The target is the phage ABA sandwich domain-containing protein from Fimbriiglobus ruber.

Target sequence: MKFTDLNAVMAAVRGWCDAKDAVVAFGYYGYIPGEWEVRVFTPTSISPIVHSDLCYALLAACLEASRKLLVPA

Starting antibody Fv, heavy chain (HC) and light chain (LC), each numbered sequentially from its first residue: VH: EVQLLESGGGLVQPGGSLRLSCAASGFTFDDYDMSWVRQAPGKGLEWVSAISSSDDSTYYADSVKGRFTISRDNSKNTLYLQMNSLRAEDTAVYYCVKDQHEDGSSFSYAFDSWGRGTTVTVSS VL: QSVLTQPPSVSEAPGQRVTIACSGSSSIDGWDATSWYQQLPGKAPTLLIYYFRYRASGVSDRFSGSKSGTSASLAISGLQSEDEADYYCAAEERRSRSLVFGGGTKVTVL

Co-folded model of the target and the binder:
Amino acid sequence: MKFTDLNAVMAAVRGWCDAKDAVVAFGYYGYIPGEWEVRVFTPTSISPIVHSDLCYALLAACLEASRKLLVPA
Amino acid sequence: EVQLLESGGGLVQPGGSLRLSCAASGFTFDDYDMSWVRQAPGKGLEWVSAISSSDDSTYYADSVKGRFTISRDNSKNTLYLQMNSLRAEDTAVYYCVKDQHEDGSSFSYAFDSWGRGTTVTVSS
Amino acid sequence: QSVLTQPPSVSEAPGQRVTIACSGSSSIDGWDATSWYQQLPGKAPTLLIYYFRYRASGVSDRFSGSKSGTSASLAISGLQSEDEADYYCAAEERRSRSLVFGGGTKVTVL
Repeated sequence: MKFTDLNAVMAAVRGWCDAKDAVVAFGYYGYIPGEWEVRVFTPTSISPIVHSDLCYALLAACLEASRKLLVPA
Repeated sequence: EVQLLESGGGLVQPGGSLRLSCAASGFTFDDYDMSWVRQAPGKGLEWVSAISSSDDSTYYADSVKGRFTISRDNSKNTLYLQMNSLRAEDTAVYYCVKDQHEDGSSFSYAFDSWGRGTTVTVSS
Repeated sequence: QSVLTQPPSVSEAPGQRVTIACSGSSSIDGWDATSWYQQLPGKAPTLLIYYFRYRASGVSDRFSGSKSGTSASLAISGLQSEDEADYYCAAEERRSRSLVFGGGTKVTVL
């Protein structure tokens, strides 16, 4: 999977969200110029990443959410 | 069991000041974002202010900016709301509320615990 | 300040289903973080739904949440007399990092 291929990244993210009962949300807001904000929600956590590369932000947010799921509350 | 106990409400004249306190127990206070939510008599809910657990950043509704100050003392497990320049429209029950998420990475605004409220009446 | 739009009241017979819509202006962009609260008469609110679709601990599966665009919905199936309450939605205005509540909906069981 190419990290710069948004279609491939989104497919992987969607598969991960389906498996984990998770939600991904992202946006580009003028009050944070040059950066994307990605948030991954699970029943027990929010994992936000702010980054200029959307593919990186998506993958990093899912990774952080995965780490939180491996550490029970 | 999570408990939030507000105090400091009362009757005050317009232009006066009050300081609300919220004593928290049953959870690791330092880890959670906290907010104040108010409800005027016979009206709906209005968010007032929030304070982040991660860096103590503060946020305010436009209706209270410049007049109210939220703060927390983690050594006392206590949330505060300093209310200055009070107006009649500030009359309400004020609820201390706990955000559900422990790491403060983003306000979730999922208030999973509410105090009983303390009443503030601003009347001449 | 902004107030999200909810119907002021809804009524239905016991056992039926009600839905409560919650909508707002385009400046509200935190609909993925929508929450719903129940306020029984004389009580503090309690959390029902968070992140638009997850149920809070102890909340019956008769309550469900969803979202679409710039709106959210709460559904109550199998309506019971103890569901008579005021219901509030809340959504984030992310630019200001502020929360906006809906005006509330009074649910009446006929």

The structures and the binding outcomes described here are all computed from modelled interfaces; none is a laboratory measurement.

The first variant carries three mutations: S106D and S108N in CDR-H3 of the HC, and Y50T in the LC, at a framework position beside CDR-L2. In the starting design, HC Ser106 and Ser108 only graze the target's Ile46, while LC Tyr50 packs against the target's Pro43 and hydrogen-bonds to its backbone. In the S106D/S108N/Y50T variant, the binder's hold on the target is predicted to be weaker. The model doesn't settle on a reliable placement for the new side chains, so there are no new contacts to read. Threonine is much smaller than tyrosine and has no ring, so losing the cover over Pro43 may contribute, but the three mutations can't be separated. The starting design remains the working design.

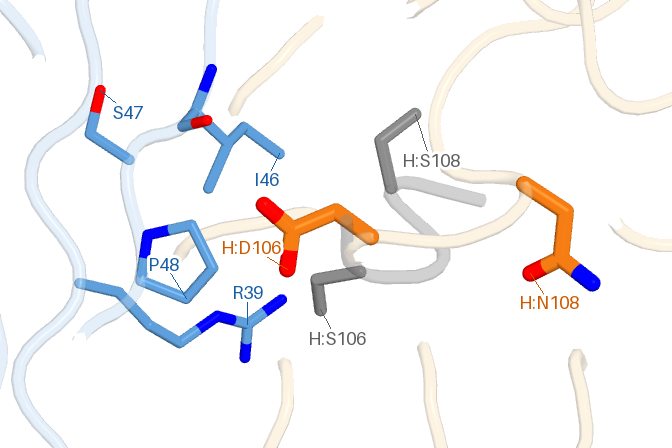
HC S106D and S108N in close-up, with the old side chains in gray, the new ones in orange, and target residues Arg39, Ile46, Ser47 and Pro48 in blue. These views use one predicted model apiece and draw its polar contacts as dashes; some don't hold up in repeat predictions, and the text doesn't count them.

Next come HC S105D in CDR-H3 and LC E93D in CDR-L3. HC Ser105 hydrogen-bonds to the backbone of the target's Ile46, and LC Glu93 has no lasting contact with the target. With S105D and E93D, the binder is expected to bind just as tightly. HC Asp105 gives up the hydrogen bond and only brushes Pro48, while LC Asp93 stays clear of the target. The Ser105 hydrogen bond therefore seems to carry little weight, at least alongside E93D. The working design doesn't change.

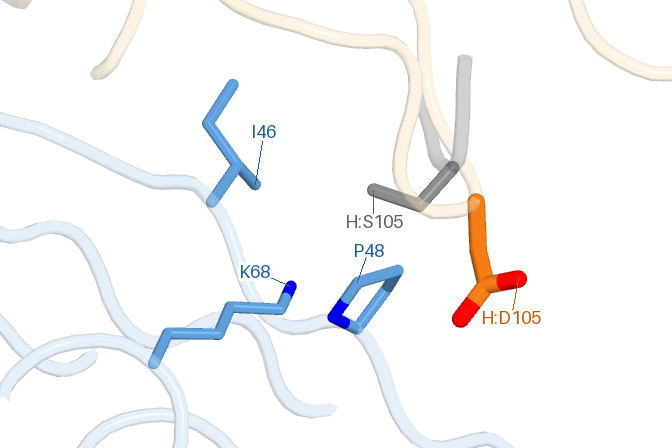
HC S105D in close-up, with target residues Ile46, Pro48 and Lys68.

The following variant pairs HC F107E in CDR-H3 with LC R94F in CDR-L3. HC Phe107 makes no steady contact with the target. LC Arg94 forms a salt bridge with the target's Glu37 and packs against Arg39, whose positive charge it also sits uncomfortably near. Against the target, F107E with R94F makes for a much worse binder, by prediction. Neither new side chain is placed reliably. Phenylalanine has no charge to offer Glu37, so the lost salt bridge is a plausible cause, although F107E may share the blame. The working design stays put.

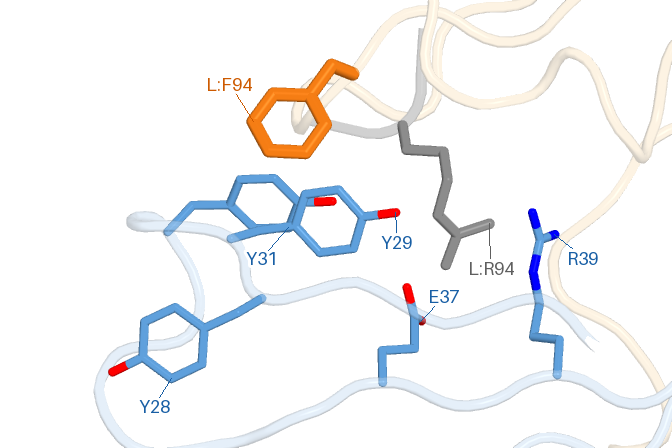
LC R94F in close-up, with the variant laid onto the working design's pose and target residues Tyr28, Tyr29, Tyr31, Glu37 and Arg39 shown.

Two LC mutations follow: W31F in CDR-L1 and R53K in CDR-L2. Trp31 has no steady target contact, while Arg53 both salt-bridges to the target's Asp21 and hydrogen-bonds to its backbone. In the W31F/R53K variant, the binder's hold on the target is predicted to be stronger. Lys53 keeps the salt bridge but not the hydrogen bond, Phe31 remains off the target, and LC Arg94 newly packs on Tyr31 of the target. A positive charge opposite Asp21 appears to be enough here, but the contacts don't show which mutation brings the gain. This variant becomes the working design.

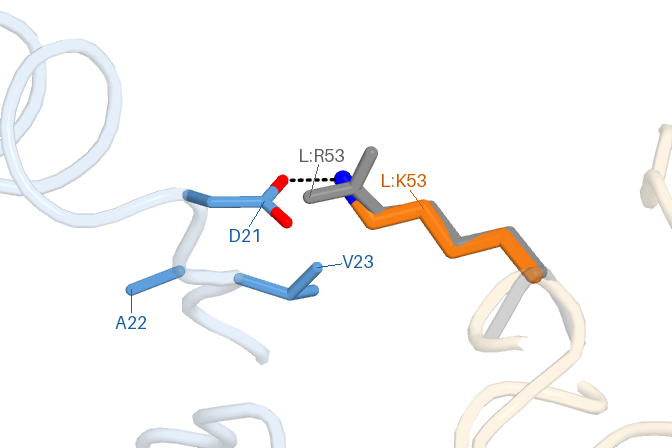
LC R53K in close-up, with target residues Asp21, Ala22 and Val23.

HC S106D and S108N now return, this time with LC A33V in CDR-L1. In the working design, HC Ser106 packs on the target's Pro48, HC Ser108 grazes Ile46, and LC Ala33 grazes Phe41. With S106D, S108N and A33V, the binder is expected to bind far more tightly. HC Asn108 packs on Ile46, while HC Asp106 lies near Glu37, a pairing of like charges that is unlikely to help. LC Val33 loses its slight touch, but LC Phe52 now packs on Ala25 and Phe41, and LC Tyr54 also reaches Phe41. Some contacts disappear, including a salt bridge from LC Asp29 to Arg39. The added aromatic packing is the likeliest benefit, though no single mutation can claim it. This variant is the new working design.

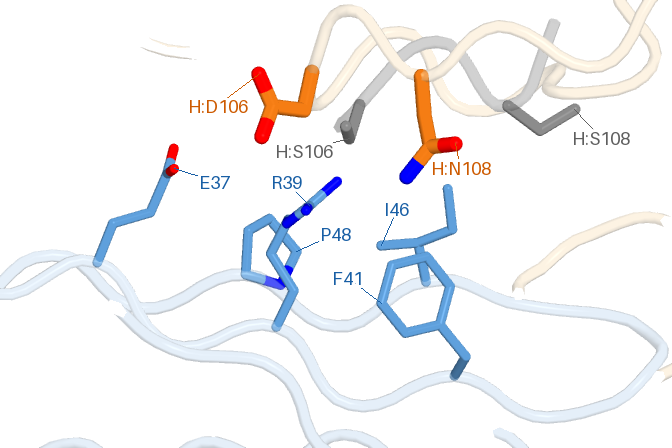
HC S106D and S108N in close-up, with target residues Glu37, Arg39, Phe41, Ile46 and Pro48.

The next variant combines HC D33G in CDR-H1, HC S105D, and LC Y54F in CDR-L2. HC Asp33 has no steady target contact, and HC Ser105 grazes Ile46 and Pro48. LC Tyr54 packs on the target's Phe41, Thr42 and Pro43 and hydrogen-bonds to the backbone of Asp21 and Phe41. Against the target, D33G, S105D and Y54F make for an unchanged binder, by prediction. LC Phe54 loses the hydroxyl and its hydrogen bonds, yet still packs on Phe41, Thr42 and Pro43, and on Asp21 too. The aromatic ring may therefore matter more than the hydroxyl. The working design is kept.

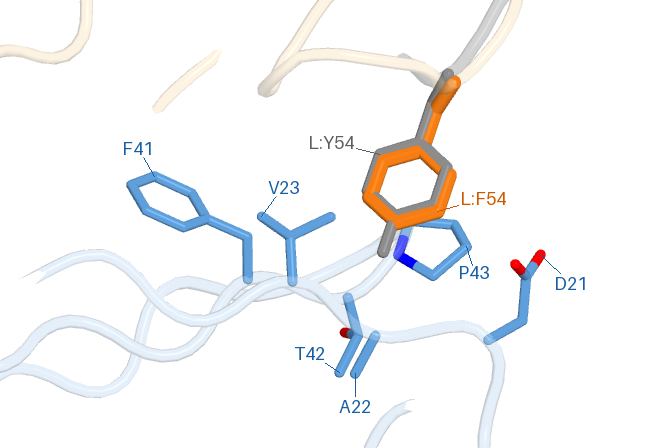
LC Y54F in close-up, with target residues Asp21, Ala22, Val23, Phe41, Thr42 and Pro43.

Position 54 changes again in a variant with LC G30L in CDR-L1 and LC Y54Q. Gly30 lightly touches the target's Tyr29, and Tyr54 has the packing and hydrogen bonds just described. In the G30L/Y54Q variant, the binder's hold on the target is predicted to be far weaker. Neither new residue has a dependable placement. Glutamine can still hydrogen-bond but has no aromatic ring, which fits the idea that the ring is what counts, with the caveat that G30L changes at the same time. The working design stands.

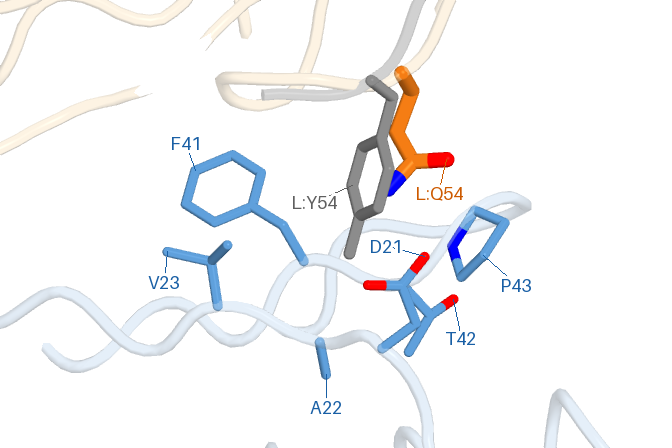
LC Y54Q in close-up, with target residues Asp21, Ala22, Val23, Phe41, Thr42 and Pro43.

LC Y50E and LC R94Y come as a pair. Tyr50 still packs on Pro43 and hydrogen-bonds to its backbone. Arg94 salt-bridges to Glu37 and packs on Tyr29 and Arg39. With Y50E and R94Y, the binder is expected to bind far less tightly. The model again offers no trustworthy contacts for the new residues. Tyrosine can't replace arginine's charge opposite Glu37, and glutamate lacks the ring that covers Pro43; either loss could be responsible. The working design is unaltered.

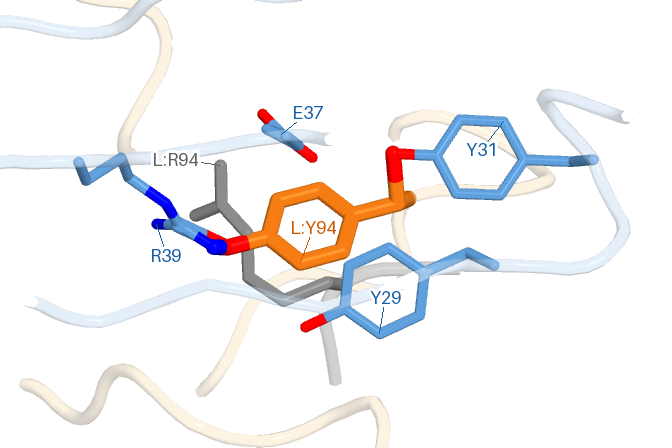
LC R94Y in close-up, with target residues Tyr29, Tyr31, Glu37 and Arg39.

LC Y50M is now joined by LC G30P. Tyr50 has its usual packing and hydrogen bond at Pro43, and Gly30 its light touch on Tyr29. Against the target, G30P with Y50M makes for a far worse binder, by prediction. Pro30 actually packs on Tyr29, but Met50 only skims Pro43 and forms no hydrogen bond. Methionine is greasy but neither aromatic nor able to replace the tyrosine hydroxyl, so the weakened contact at Pro43 is the likelier problem. The working design is retained.

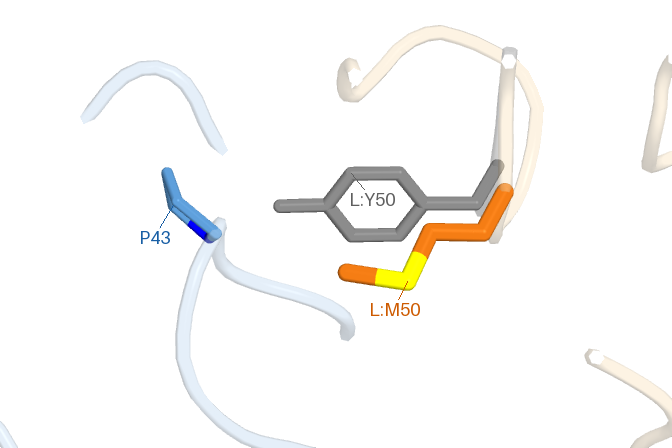
LC Y50M in close-up, with target residue Pro43.

LC Y54F reappears with HC Q100L in CDR-H3 and LC T34V in CDR-L1. Neither HC Gln100 nor LC Thr34 has a steady target contact, while LC Tyr54 keeps its packing and two backbone hydrogen bonds. In the Q100L/T34V/Y54F variant, the binder's hold on the target is predicted to be far weaker. Phe54 packs on Asp21, Val23, Thr42 and Pro43 but no longer on Phe41, and LC Phe52 lets go of Ala25 and Phe41. Because Y54F makes no difference alongside D33G and S105D, Q100L or T34V probably contributes, perhaps indirectly. The working design carries on.

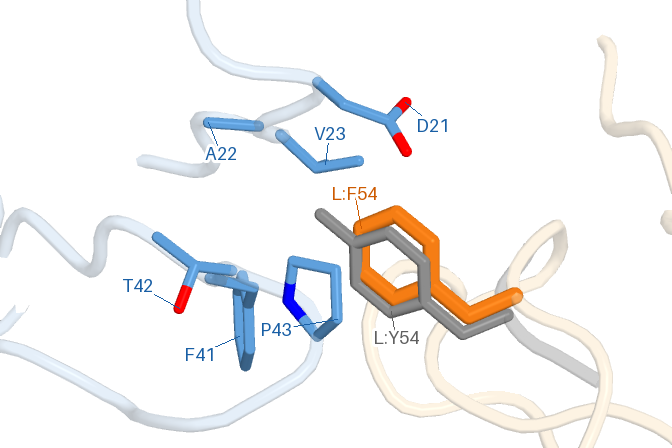
LC Y54F in close-up, in the variant with Q100L and T34V, with target residues Asp21, Ala22, Val23, Phe41, Thr42 and Pro43.

Three CDR-H3 mutations come next, all in the HC: S105D, D106H and N108S. Ser105 grazes Ile46 and Pro48, Asp106 sits near the like-charged Glu37, and Asn108 packs on Ile46. With S105D, D106H and N108S, the binder is expected to bind just as tightly. His106 packs on Pro48 and escapes the charge clash, while Ser108 touches Ile46 only lightly and Asp105 touches nothing steadily. Small gains and losses may cancel, and this stretch looks tolerant. The working design is unchanged.

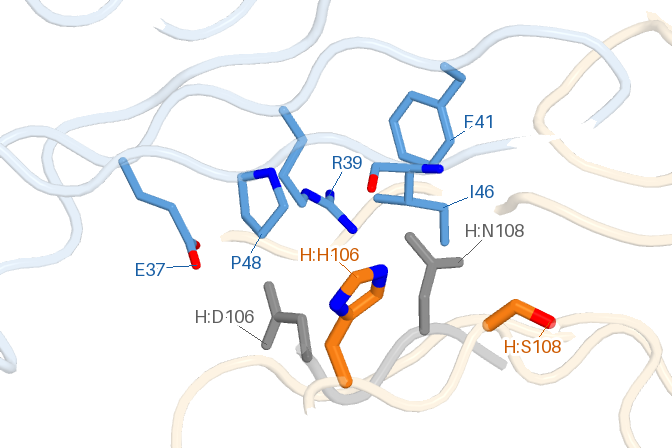
HC D106H and N108S in close-up, with target residues Glu37, Arg39, Phe41, Ile46 and Pro48.

The next variant has HC S105R, HC D106V and LC E92H, the last in CDR-L3. HC Ser105 and Asp106 have the modest contacts already described, whereas LC Glu92 forms a salt bridge with the target's Arg39. Against the target, S105R, D106V and E92H make for a far worse binder, by prediction. No new side chain is placed with any certainty. Histidine lacks glutamate's negative charge, so losing the partner for Arg39 is a reasonable suspect, though not an isolated one. The working design holds.

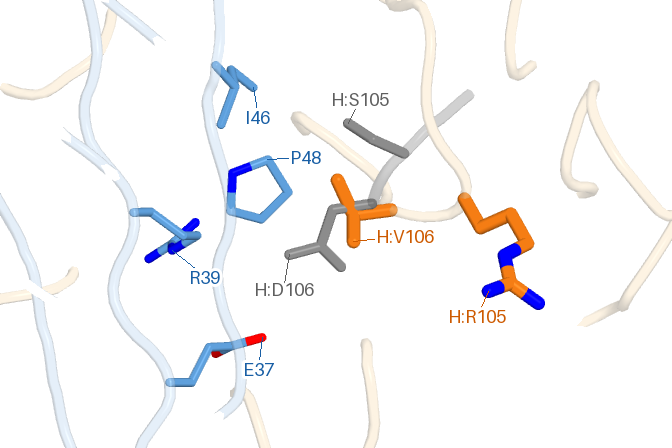
HC D106V and S105R in close-up, with the variant laid onto the working design's pose and target residues Glu37, Arg39, Ile46 and Pro48 shown.

HC N108W is combined with LC K53H and LC R95W. HC Asn108 packs on Ile46. LC Lys53 salt-bridges to Asp21 and packs on Val23, and LC Arg95 packs on Tyr31 and hydrogen-bonds to the backbone of Tyr29. In the N108W/K53H/R95W variant, the binder's hold on the target is predicted to be far weaker. HC Trp108 spreads over Arg39, Phe41 and Ile46, but His53 has only a hydrogen bond to Asp21, Trp95 keeps only Tyr31, and LC Glu92 loses its salt bridge with Arg39. The larger hydrophobic surface apparently doesn't make up for the lost polar and charged contacts. The working design remains.

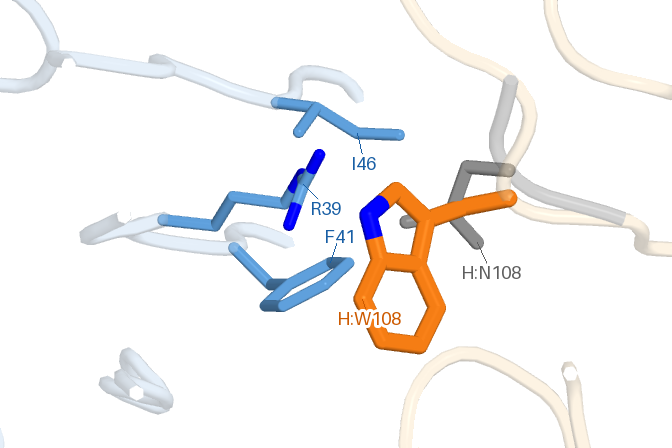
HC N108W in close-up, with target residues Arg39, Phe41 and Ile46.

Here HC D103N and S105A, both in CDR-H3, accompany LC E92R. HC Asp103 has no steady contact in the working design, HC Ser105 grazes Ile46 and Pro48, and LC Glu92 salt-bridges to Arg39. With D103N, S105A and E92R, the binder is expected to bind far less tightly. LC Arg92 now puts a positive charge close to Arg39, and LC Arg94 no longer packs there. Repulsion in place of attraction is the probable cause, since the two HC positions have little contact to lose. The working design stays.

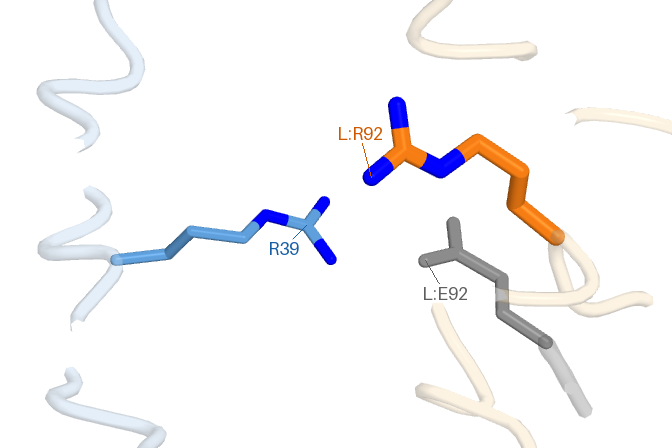
LC E92R in close-up, with target residue Arg39.

HC S105G and LC D29E, the latter in CDR-L1, form the next pair. HC Ser105 grazes Ile46 and Pro48, and LC Asp29 grazes Tyr29 of the target. Against the target, S105G with D29E makes for an unchanged binder, by prediction. HC Gly105 loses its faint contacts, and LC Glu29 touches Tyr29 as lightly as before. The charge is the same and little contact is at stake, which fits the result. The working design is kept as it is.

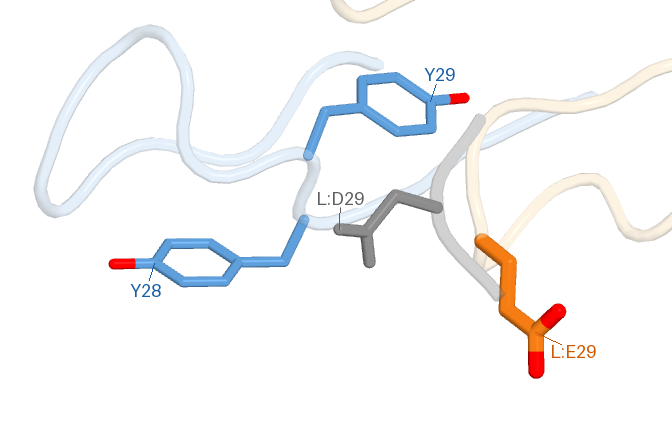
LC D29E in close-up, with target residues Tyr28 and Tyr29.

The last variant joins HC N108S with LC G30W. HC Asn108 packs on Ile46, and LC Gly30 lightly touches Tyr29. In the N108S/G30W variant, the binder's hold on the target is predicted to be unchanged. HC Ser108 falls back to a light touch on Ile46, and LC Trp30 packs on Tyr29, but LC Arg95 loses its packing on Tyr31. One aromatic contact may simply be traded for another. The working design doesn't move.

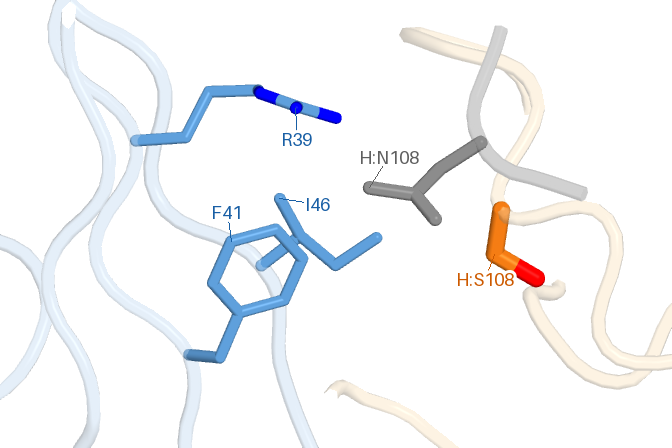
HC N108S in close-up, with target residues Arg39, Phe41 and Ile46.

The overall best is therefore the variant that adds HC S106D, HC S108N and LC A33V to LC W31F and R53K. It is predicted to bind far better than the starting design, though its modelled interface earns only moderate confidence.

Final design, HC and LC: VH: EVQLLESGGGLVQPGGSLRLSCAASGFTFDDYDMSWVRQAPGKGLEWVSAISSSDDSTYYADSVKGRFTISRDNSKNTLYLQMNSLRAEDTAVYYCVKDQHEDGSDFNYAFDSWGRGTTVTVSS VL: QSVLTQPPSVSEAPGQRVTIACSGSSSIDGFDVTSWYQQLPGKAPTLLIYYFKYRASGVSDRFSGSKSGTSASLAISGLQSEDEADYYCAAEERRSRSLVFGGGTKVTVL

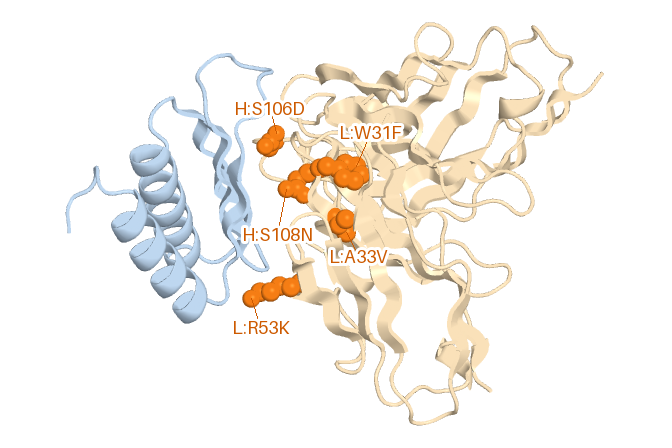
The whole final complex, with the target in pale blue, the binder in pale orange, and the side chains that differ from the start as orange spheres.

Taken together, the predictions favor a binder that works mainly through its light chain. At LC 50 they favor tyrosine, which covers Pro43 and hydrogen-bonds to its backbone; threonine, glutamate and methionine all appear in weaker variants, though never alone. At LC 54 an aromatic ring seems to be the main need: phenylalanine is tolerated in one combination but not in another, and glutamine appears only in a much weaker variant. LC Phe52 adds useful packing on Val23, Ala25 and Phe41.

Charge should match the target's own. The predictions favor a positive residue at LC 53 facing Asp21, arginine at LC 94 facing Glu37, and glutamate at LC 92 facing Arg39. Uncharged aromatics at 94, and histidine or arginine at 92, occur only in much weaker variants, always with other mutations. LC Arg95 also looks worth keeping, on the thinner evidence of one combined variant.

CDR-H3 is more forgiving. HC 105 accepts aspartate or glycine with little change, and HC 106 and 108 tolerate some swaps, so their share in the best design's gain remains open. What to avoid is giving up the ring at LC 50, placing like charge against Arg39, or counting on a bulky hydrophobic residue such as tryptophan at HC 108 to compensate for lost charged contacts.